# A nanobody against the helix and strand surface of RelE

This site on RelE, an addiction module toxin from Actinomycetes, poses a problem of mixed chemistry. One helix exposes methionine, valine and tryptophan among hydroxyl groups and an arginine, while the neighbouring strands offer polar backbone. A binder has to cover the greasy part while making up for the water it strips from the rest.

The target sequence: MVTRKLKPAKVLQLARKAAREHGASIEEDPARGKGSHRLFHVRDRETGDHLASFTLTGHQRELSWMVLRSIETQLASIFGEKWMEEK

The starting nanobody: DVQLQESGGGSVQAGGSLTLSCTASGLDVRDHFMGWYRQAPGKERELIATIGPSGSADYKDSVQGRFIITRDNTGDNTKSTVTLQMNRLKPEDTAVYYCNTLDIRYQEETWGQGTRVTVSS

The two are predicted to dock like this:
């Protein structure tokens, strides 16, 4: 369980680390909008198949617990349970 | 707009059980996480249980093994009822419990009005 709130940049760092460990890559879709929503796709490194997508805001503030849990859960089938609880 | 309807609070002695219910409507259930927060007197509101669109549940350590969150989606994916079964209740569980939904696409949250739970020694 995540015991501290995380900023978007840290979530992305953890996701990229988990992707490398699981044979996946993360690429940003350069979608732009008011409020700086950033869309990311997780792809299988060997096949290129799309495995999942997730969104992070572009601001530097800590994300809510529900947002953090939703991202952790959405990617758990790829990265394993509790992948955001690393170091 | 998303509408939340909460029920099930009340008073119980320590060791007892209560069930909270929250029905969300006006949403696409496939795009929403749901969960329960609680706020004890003098403390910050805390997330205690979540459940994803496919039924994947997660719990805060303080309630793990005692609380069970479940979800039933109906109405051609337009309604979702989330239930929190609270077992082996302790005085420390006394709080106002809030149902919460998150639209995954826009990270937009909607809150219930809160349901009081009191656990007596």
């Amino acid at each position: 369980m995540v015991t501290r709130k995380l900023k978007p940049a840290k979530v992305l760092q953890l996701a990229r680390k988990a992707a490398r460990e699981h044979g996946a890559s993360i690429e940003e879709d350069p979608a732009r909008g008011k409020g700086s929503h950033r869309l990311f796709h997780v792809r299988d490194r060997e096949t290129g198949d799309h495995l999942a997508s997730f969104t992070l805001t572009g601001h530097q503030r800590e994300l809510s617990w529900m947002v953090l849990r939703s991202i952790e859960t959405q990617l758990a089938s790829i990265f394993g349970e509790k992948w955001m609880e690393e170091k | 707009d998303v509408q939340l309807q909460e029920s099930g609070g009340g008073s119980v002695q320590a060791g007892g059980s209560l069930t909270l219910s929250c029905t969300a409507s006006g949403l696409d259930v496939r795009d929403h996480f749901m969960g329960w927060y609680r706020q004890a007197p003098g403390k910050e509101r805390e997330l205690i249980a979540t459940i994803g669109p496919s039924g994947s549940a997660d719990y805060k350590d303080s309630v793990q093994g005692r609380f069970i969150i479940t979800r039933d989606n109906t109405g051609d994916n337009t309604k979702s009822t989330v239930t929190l079964q609270m077992n082996r209740l302790k005085p420390e569980d006394t709080a106002v419990y809030y149902c919460n939904t998150l639209d995954i696409r826009y990270q937009e949250e909607t809150w219930g009005q809160g349901t009081r739970v009191t656990v007596s020694s």

Numbering runs sequentially along each chain and follows no antibody scheme. However plausible they look, all structures and binding effects here are computed, not measured.

At the start, the binder's Tyr37, Leu47, Asn100 and Leu102 surround RelE's Met66. CDR1 and CDR2 lie further along that helix, and CDR3 reaches across to the strands. Each round makes replacements in the template, the best design up to that point.

## The helix face

Round 1 puts leucine in place of the binder's Phe33, arginine in place of Thr50 and arginine in place of Leu102. On RelE, the phenylalanine rests against Ser70 and Thr73, the threonine against Arg69, and the original leucine against Met66 and Val67. Compared with the template, the set produces looser predicted binding. No reliable pose emerges, but two added positive charges, one beside a target arginine and one on a nonpolar patch, are plausible liabilities.

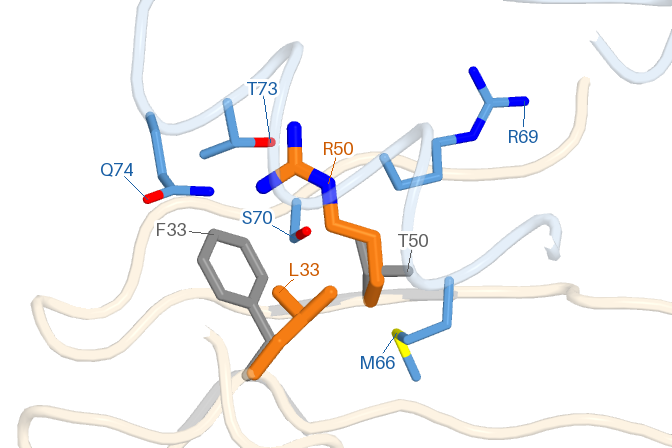
Arginine at 50 and leucine at 33 are laid onto the earlier pose near RelE's Arg69, Ser70 and Thr73, with old side chains gray, new ones orange and target residues blue. Only one of the repeated predictions is pictured each time, with dashes for its possible hydrogen bonds; the text follows the consensus of the predictions, so the two can differ.

Round 2 tries histidine in place of Phe33, lysine in place of Ser56 and arginine in place of Asn100. The phenylalanine lies on the helix, the serine grazes RelE's Thr73, and the asparagine leans on its Met66. Following these replacements, the nanobody is predicted to bind much more weakly. Its placement is uncertain, and although arginine may crowd the methionine, the three effects cannot be separated.

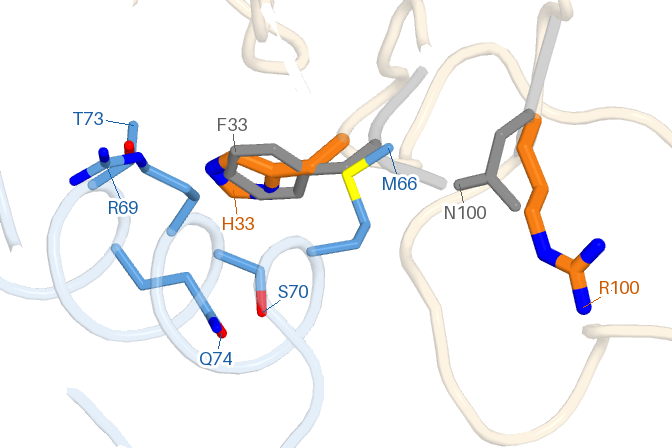
Histidine at 33 and arginine at 100 are overlaid on the earlier pose beside RelE's Met66, Ser70 and Thr73.

Round 3 has only glycine in place of Asn100, removing a side chain that touches RelE's Met66. With this replacement, affinity will probably decrease. Glycine hardly reaches the methionine, and the binder's Tyr37 loses its hydrogen bond to the Met66 backbone. The asparagine seems to fill a space that keeps the helix seated against the framework.

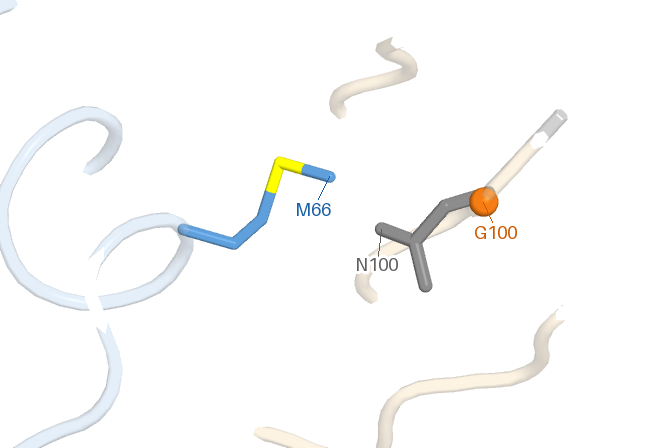
Glycine replaces Asn100 beside RelE's Met66.

Round 4 brings tryptophan in place of Phe33, over RelE's Ser70 and Thr73, and tyrosine in place of Arg105, which just brushes the target's Thr55. Against the template, the pair gives far looser computed binding. There is no dependable complex to inspect, so it is only a guess that the indole is too large for this spot.

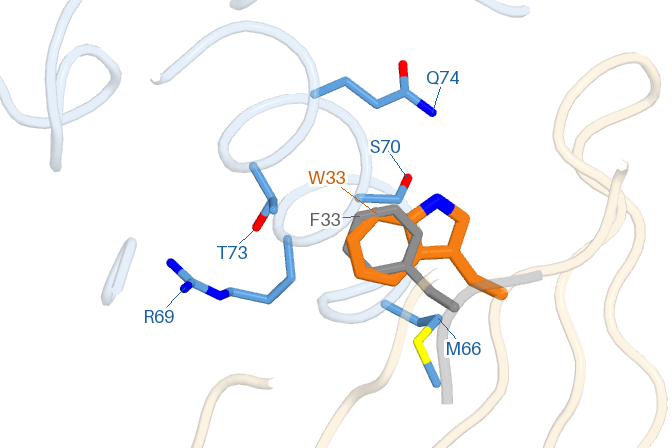
Tryptophan replaces Phe33 near RelE's Arg69, Ser70 and Thr73.

## The polar borders of the helix

Round 5 puts threonine in place of Asp58 and aspartate in place of Glu109. Asp58 forms a salt bridge with RelE's Arg69 while lying near its like-charged Glu72, and Glu109 hydrogen-bonds to RelE's Ser64. After both changes, the binder is expected to hold the target much more weakly. The geometry is unresolved, but threonine cannot make a salt bridge, and the shorter acid may fall short of the serine.

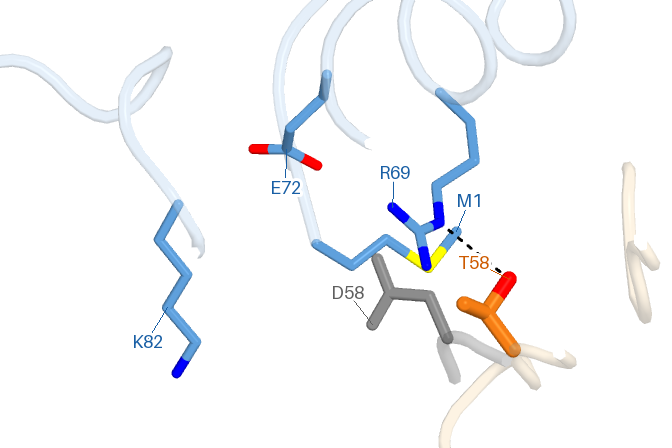
Threonine replaces Asp58 near RelE's Met1, Arg69 and Glu72.

Round 6 combines tyrosine in place of Phe33, glutamate in place of Asp58 and tryptophan in place of Tyr59. The first two positions meet RelE's helix at Arg69, Ser70 and Thr73, and the third skims its Met1. Affinity will probably fall steeply. No trustworthy pose shows why, though each replacement keeps its chemical class while adding bulk, which suggests limited room somewhere among them.

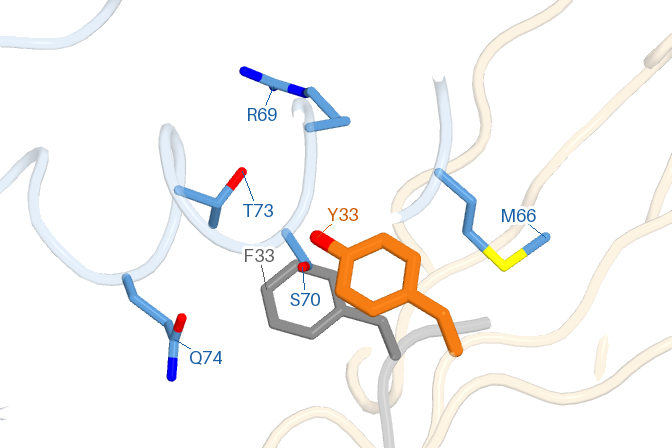
Tyrosine replaces Phe33 near RelE's Ser70, Thr73 and Gln74.

Round 7 tests valine in place of Gln107 and leucine in place of Glu109. The glutamine bonds to the backbone of RelE's Thr55 and lies against its Val67, while the glutamate holds its Ser64. Relative to the template, this produces looser modelled binding. The binder finds no clear position, perhaps because neither new side chain can make a hydrogen bond.

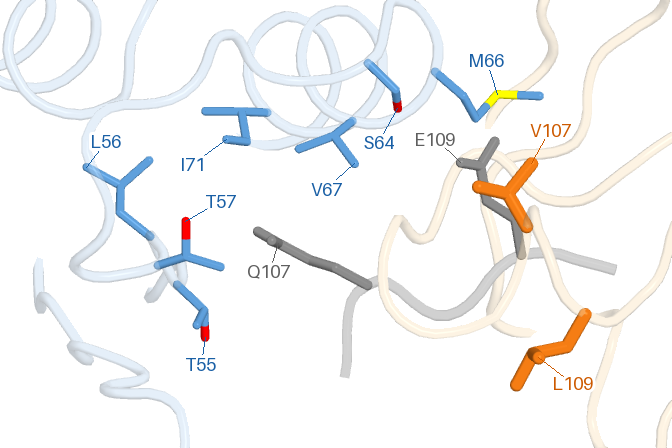
Valine at 107 and leucine at 109 are laid onto the earlier pose near RelE's Thr55, Ser64 and Val67.

Round 8 pairs histidine in place of Phe33, on RelE's Ser70 and Thr73, with tryptophan in place of Tyr106, which scarcely meets the target's His37. So altered, the nanobody is predicted to bind far more weakly. Its contacts cannot be assigned. The histidine is shared with round 2, making a polar ring there suspect, but it has company both times.

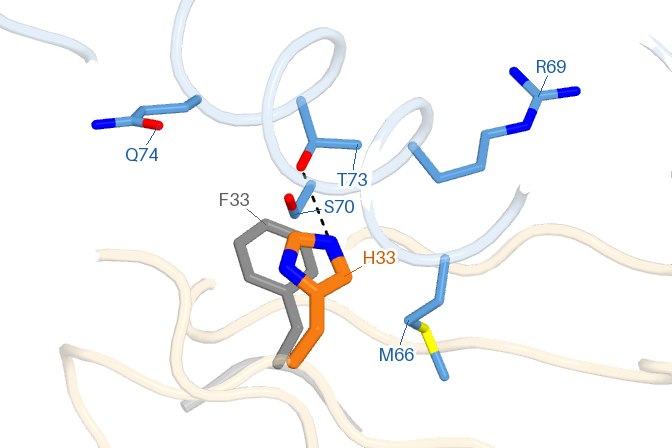
Histidine replaces Phe33 near RelE's Arg69, Ser70 and Thr73.

Round 9 makes one change, glutamine in place of Glu109, the partner of RelE's Ser64. In that event, affinity will probably drop sharply. Although the shape is almost unchanged, no convincing pose remains. Ser64 sits just ahead of the helix, where exposed backbone amides generally favor a nearby negative charge, so the carboxylate itself may be what matters.

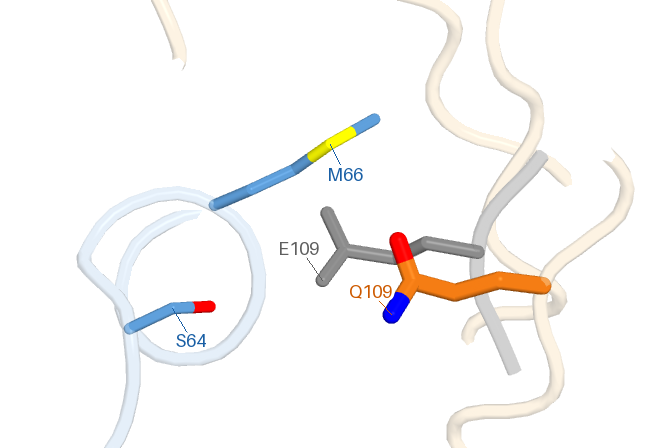
Glutamine replaces Glu109 beside RelE's Ser64 and Met66.

## The strand beside CDR3

Round 10 puts isoleucine in place of Gln107, which touches RelE's Thr55 and Val67, and threonine in place of Glu109, which bonds to its Ser64. Compared with the template, these produce much looser predicted binding. The complex is poorly defined, and short, branched side chains presumably cannot reproduce the long polar reach of the originals.

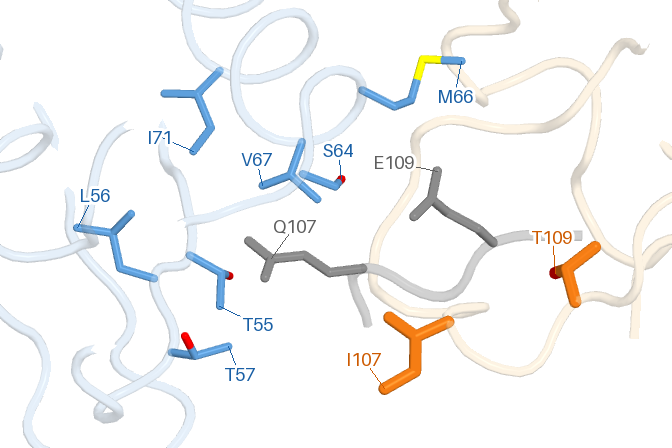
Isoleucine at 107 and threonine at 109 are overlaid on the earlier pose near RelE's Thr55, Ser64 and Val67.

Round 11 puts histidine alone in place of Gln107, between RelE's Thr55 backbone and Val67. Following this replacement, the nanobody is predicted to bind more strongly, and it becomes the template. Histidine keeps both contacts and adds a hydrogen bond to the Thr55 side chain, while the backbone of the binder's Ile104 also bonds to that threonine. A rigid polar ring may help settle the loop against the strand.

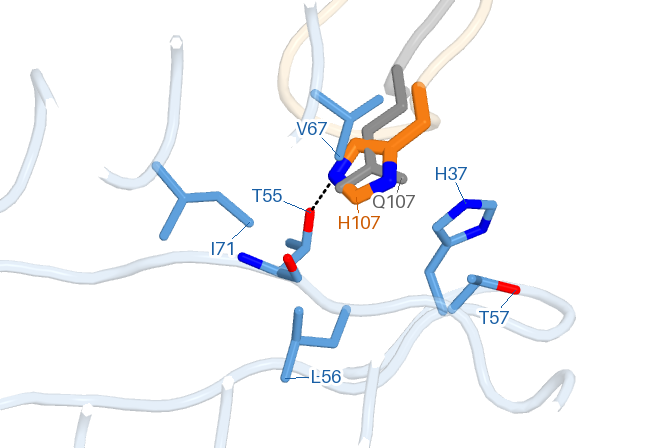
Histidine replaces Gln107 among RelE's His37, Thr55 and Val67.

## The two ends of the helix

Round 12 introduces serine in place of Gly52, which has no lasting target contact, and lysine in place of Ser56, which grazes RelE's Thr73. With these, affinity will probably increase, and both are carried forward. Ser52 still has no steady partner, but Lys56 lies along Thr73 and forms a salt bridge with RelE's Glu81. Lysine's reach and charge are the likelier explanation, although it is never tested alone and did not rescue round 2.

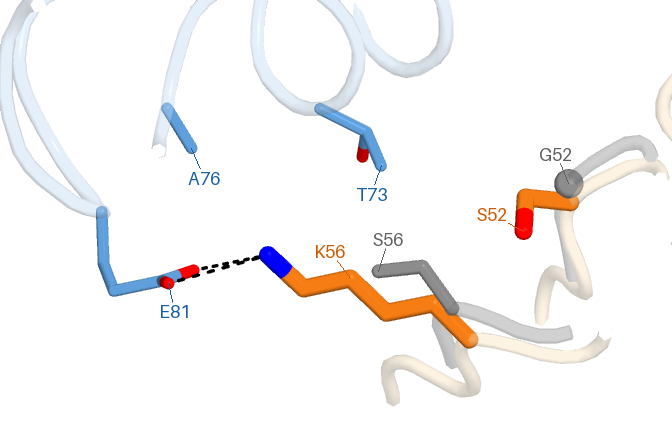
Lysine at 56 and serine at 52 are shown with RelE's Thr73, Ala76 and Glu81.

Round 13 tries glutamine in place of Asn100, against RelE's Met66. Set beside the template, it gives looser computed binding. Glutamine still touches the methionine, so the contacts do not explain the loss. Taken with the glycine result, it suggests a space sized for asparagine.

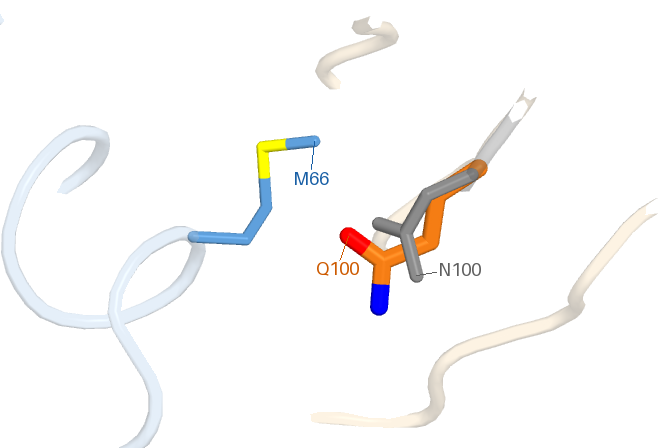
Glutamine replaces Asn100 beside RelE's Met66.

Round 14 has valine in place of Thr50, tryptophan in place of Tyr59 and tyrosine in place of Glu109. On RelE, the originals respectively press on Arg69, brush Met1 and bond to Ser64. Afterwards the nanobody is expected to bind far more weakly. It cannot be placed with confidence. Given round 9, losing the carboxylate could be enough, leaving the other two replacements unjudged.

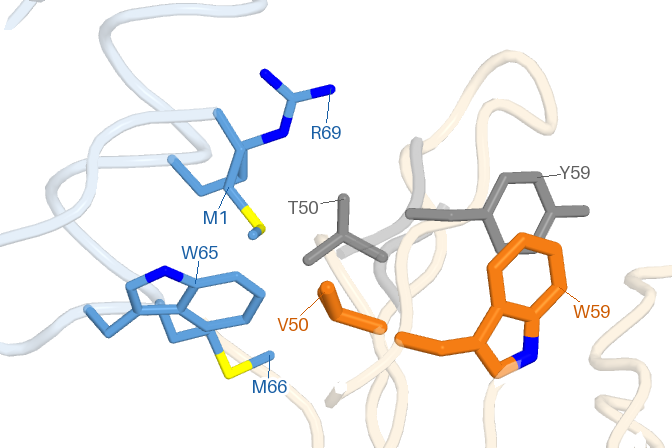
Valine at 50 and tryptophan at 59 are shown with RelE's Met1, Trp65 and Arg69.

## The CDR3 tip and the adjoining helix

Round 15 puts aspartate in place of Ile104 and tryptophan in place of Arg105, both of which bond to RelE's Thr55 through their backbones. In this case affinity will probably decrease. Those bonds survive, Asp104 bonds to RelE's Gln74, Trp105 covers its Leu39 and Thr55, and His107 reaches its Thr57. The binder's Tyr106, however, loses a contact it has by now acquired with RelE's Lys34. The contacts do not readily explain the decline, though dehydrating the aspartate may cost more than its bond returns.

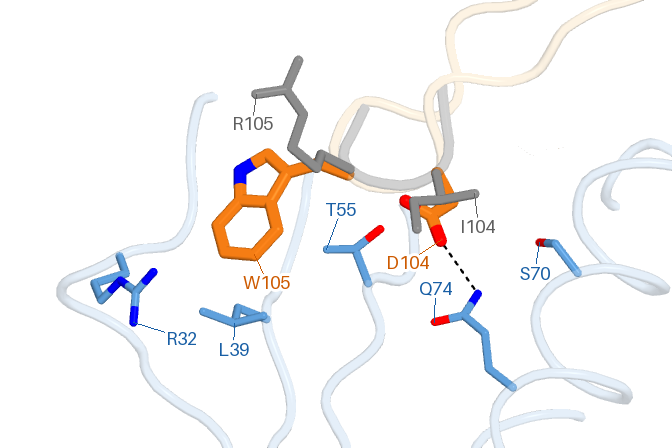
Tryptophan at 105 and aspartate at 104 are shown with RelE's Leu39, Thr55 and Gln74.

Round 16 brings methionine in place of Phe33, methionine in place of Arg105 and threonine in place of Tyr106. Phe33 rests on RelE's Ser70 and Thr73, and the Arg105 backbone bonds to its Thr55. Tyr106 touches RelE's Lys34 and makes a backbone bond to its His37. Compared with the template, the trio produces tighter predicted binding, and all three are kept.

Met33 now lies against RelE's Met66, Arg69 and Ser70, and Met105 adds side-chain contact with Thr55. The backbone bonds from 105 and 106 persist, while the one from Ile104 and the Lys34 contact disappear. Flexible, unbranched methionines may follow this surface better, but no single replacement can claim the gain.

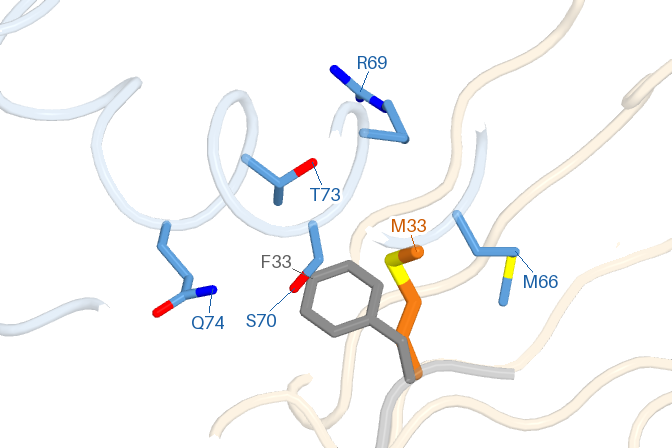
Methionine replaces Phe33 near RelE's Met66, Arg69 and Ser70.

Round 17 tests isoleucine in place of Thr106, whose backbone bonds to RelE's His37. Following this replacement, the nanobody is modelled as binding more weakly. The bond remains, so the contacts offer no reason. Possibly a nonpolar side chain with nothing to lie against is less comfortable than a hydroxyl.

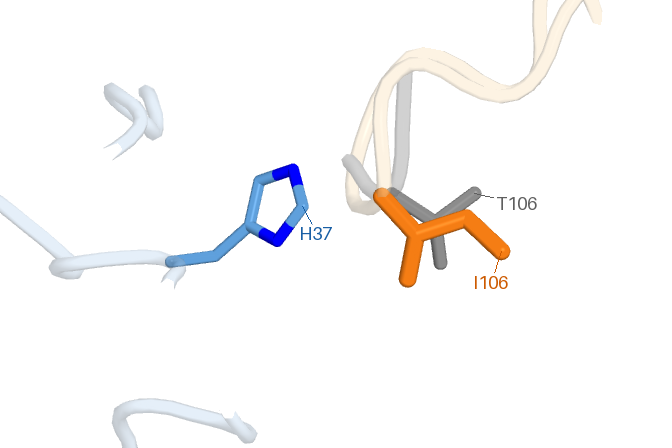
Isoleucine replaces Thr106 beside RelE's His37.

Round 18 puts aspartate in place of Ser52, which now lightly touches RelE's Thr73. Affinity will probably stay about where it is, and the template keeps serine. Aspartate does form a hydrogen bond to Thr73, but this may only repay the bonds it gives up with water.

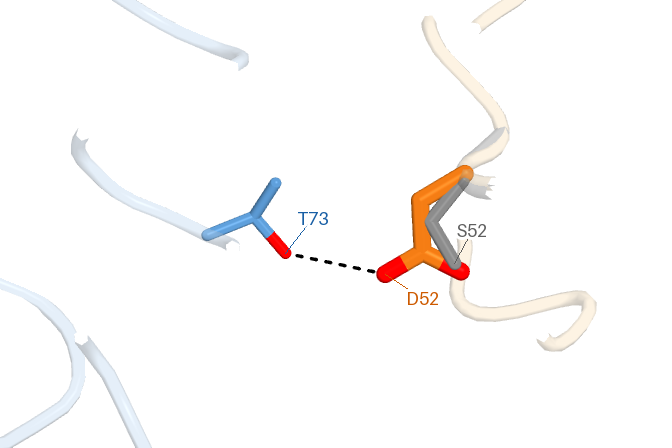
Aspartate replaces Ser52 beside RelE's Thr73.

Round 19 restores glutamine in place of His107, which now sits against RelE's His37, Thr55 and Val67 and bonds to the threonine. Relative to the template, this produces much looser predicted binding, so histidine stays. Glutamine touches His37 and Val67 and bonds to both the backbone and side chain of Thr55, yet the binder's Met105 loses its bond and its packing there. As in round 11, the ring's value may lie in supporting the neighbouring loop, more than in its own hydrogen bonds.

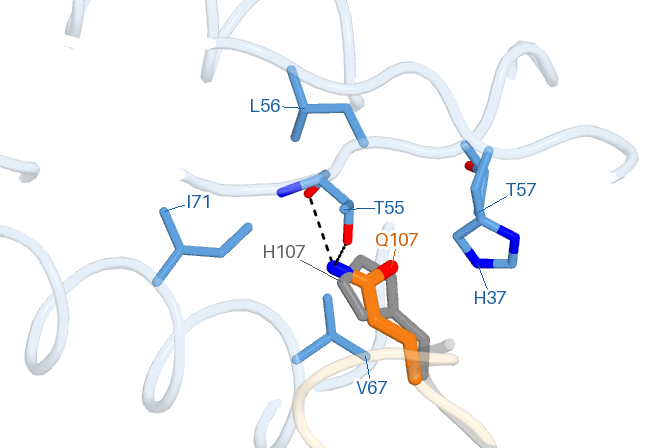
Glutamine replaces His107 among RelE's His37, Thr55 and Val67.

## The whole interface

The best design is the template from round 16, carrying Met33, Ser52, Lys56, Met105, Thr106 and His107. It is predicted to bind far better than the starting nanobody, and its interface is modelled with confidence.

Its sequence: DVQLQESGGGSVQAGGSLTLSCTASGLDVRDHMMGWYRQAPGKERELIATISPSGKADYKDSVQGRFIITRDNTGDNTKSTVTLQMNRLKPEDTAVYYCNTLDIMTHEETWGQGTRVTVSS

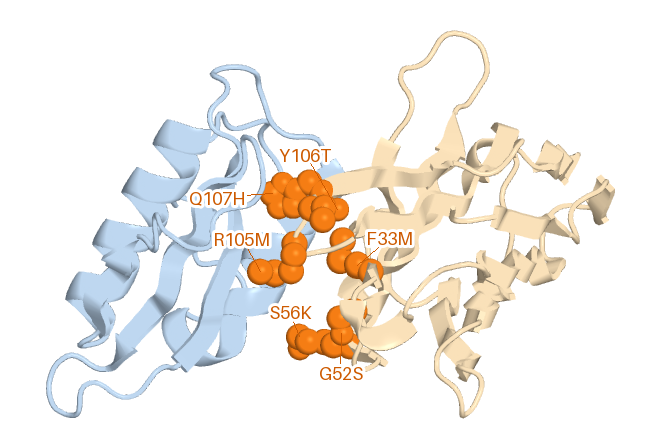
The final complex is shown with RelE pale blue, the nanobody pale orange and the side chains that differ from the start as orange spheres.

The predictions favor a close enclosure of RelE's Met66 by the binder's Tyr37, Leu47, Leu102 and Asn100, with neither a smaller nor a longer residue at 100. Flexible methionine at 33 completes it, though that position is only ever changed alongside others. Around this core they favor polar anchors: Glu109 for RelE's Ser64, Asp58 for its Arg69 and Lys56 for its Glu81. Of these, the glutamate has the most direct support.

Along the strands, the clearest preference is histidine at 107, with Met105 and Thr106 offering backbone bonds to RelE's Thr55 and His37. The predictions argue against removing the charge at 109, returning to glutamine at 107 or using isoleucine at 106, and less certainly against larger rings at 33 or arginines facing the helix. Added bulk or an extra hydrogen bond does not by itself improve predicted binding. The favored side chains are those that appear to keep the helix seated and the CDR3 backbone against the strand.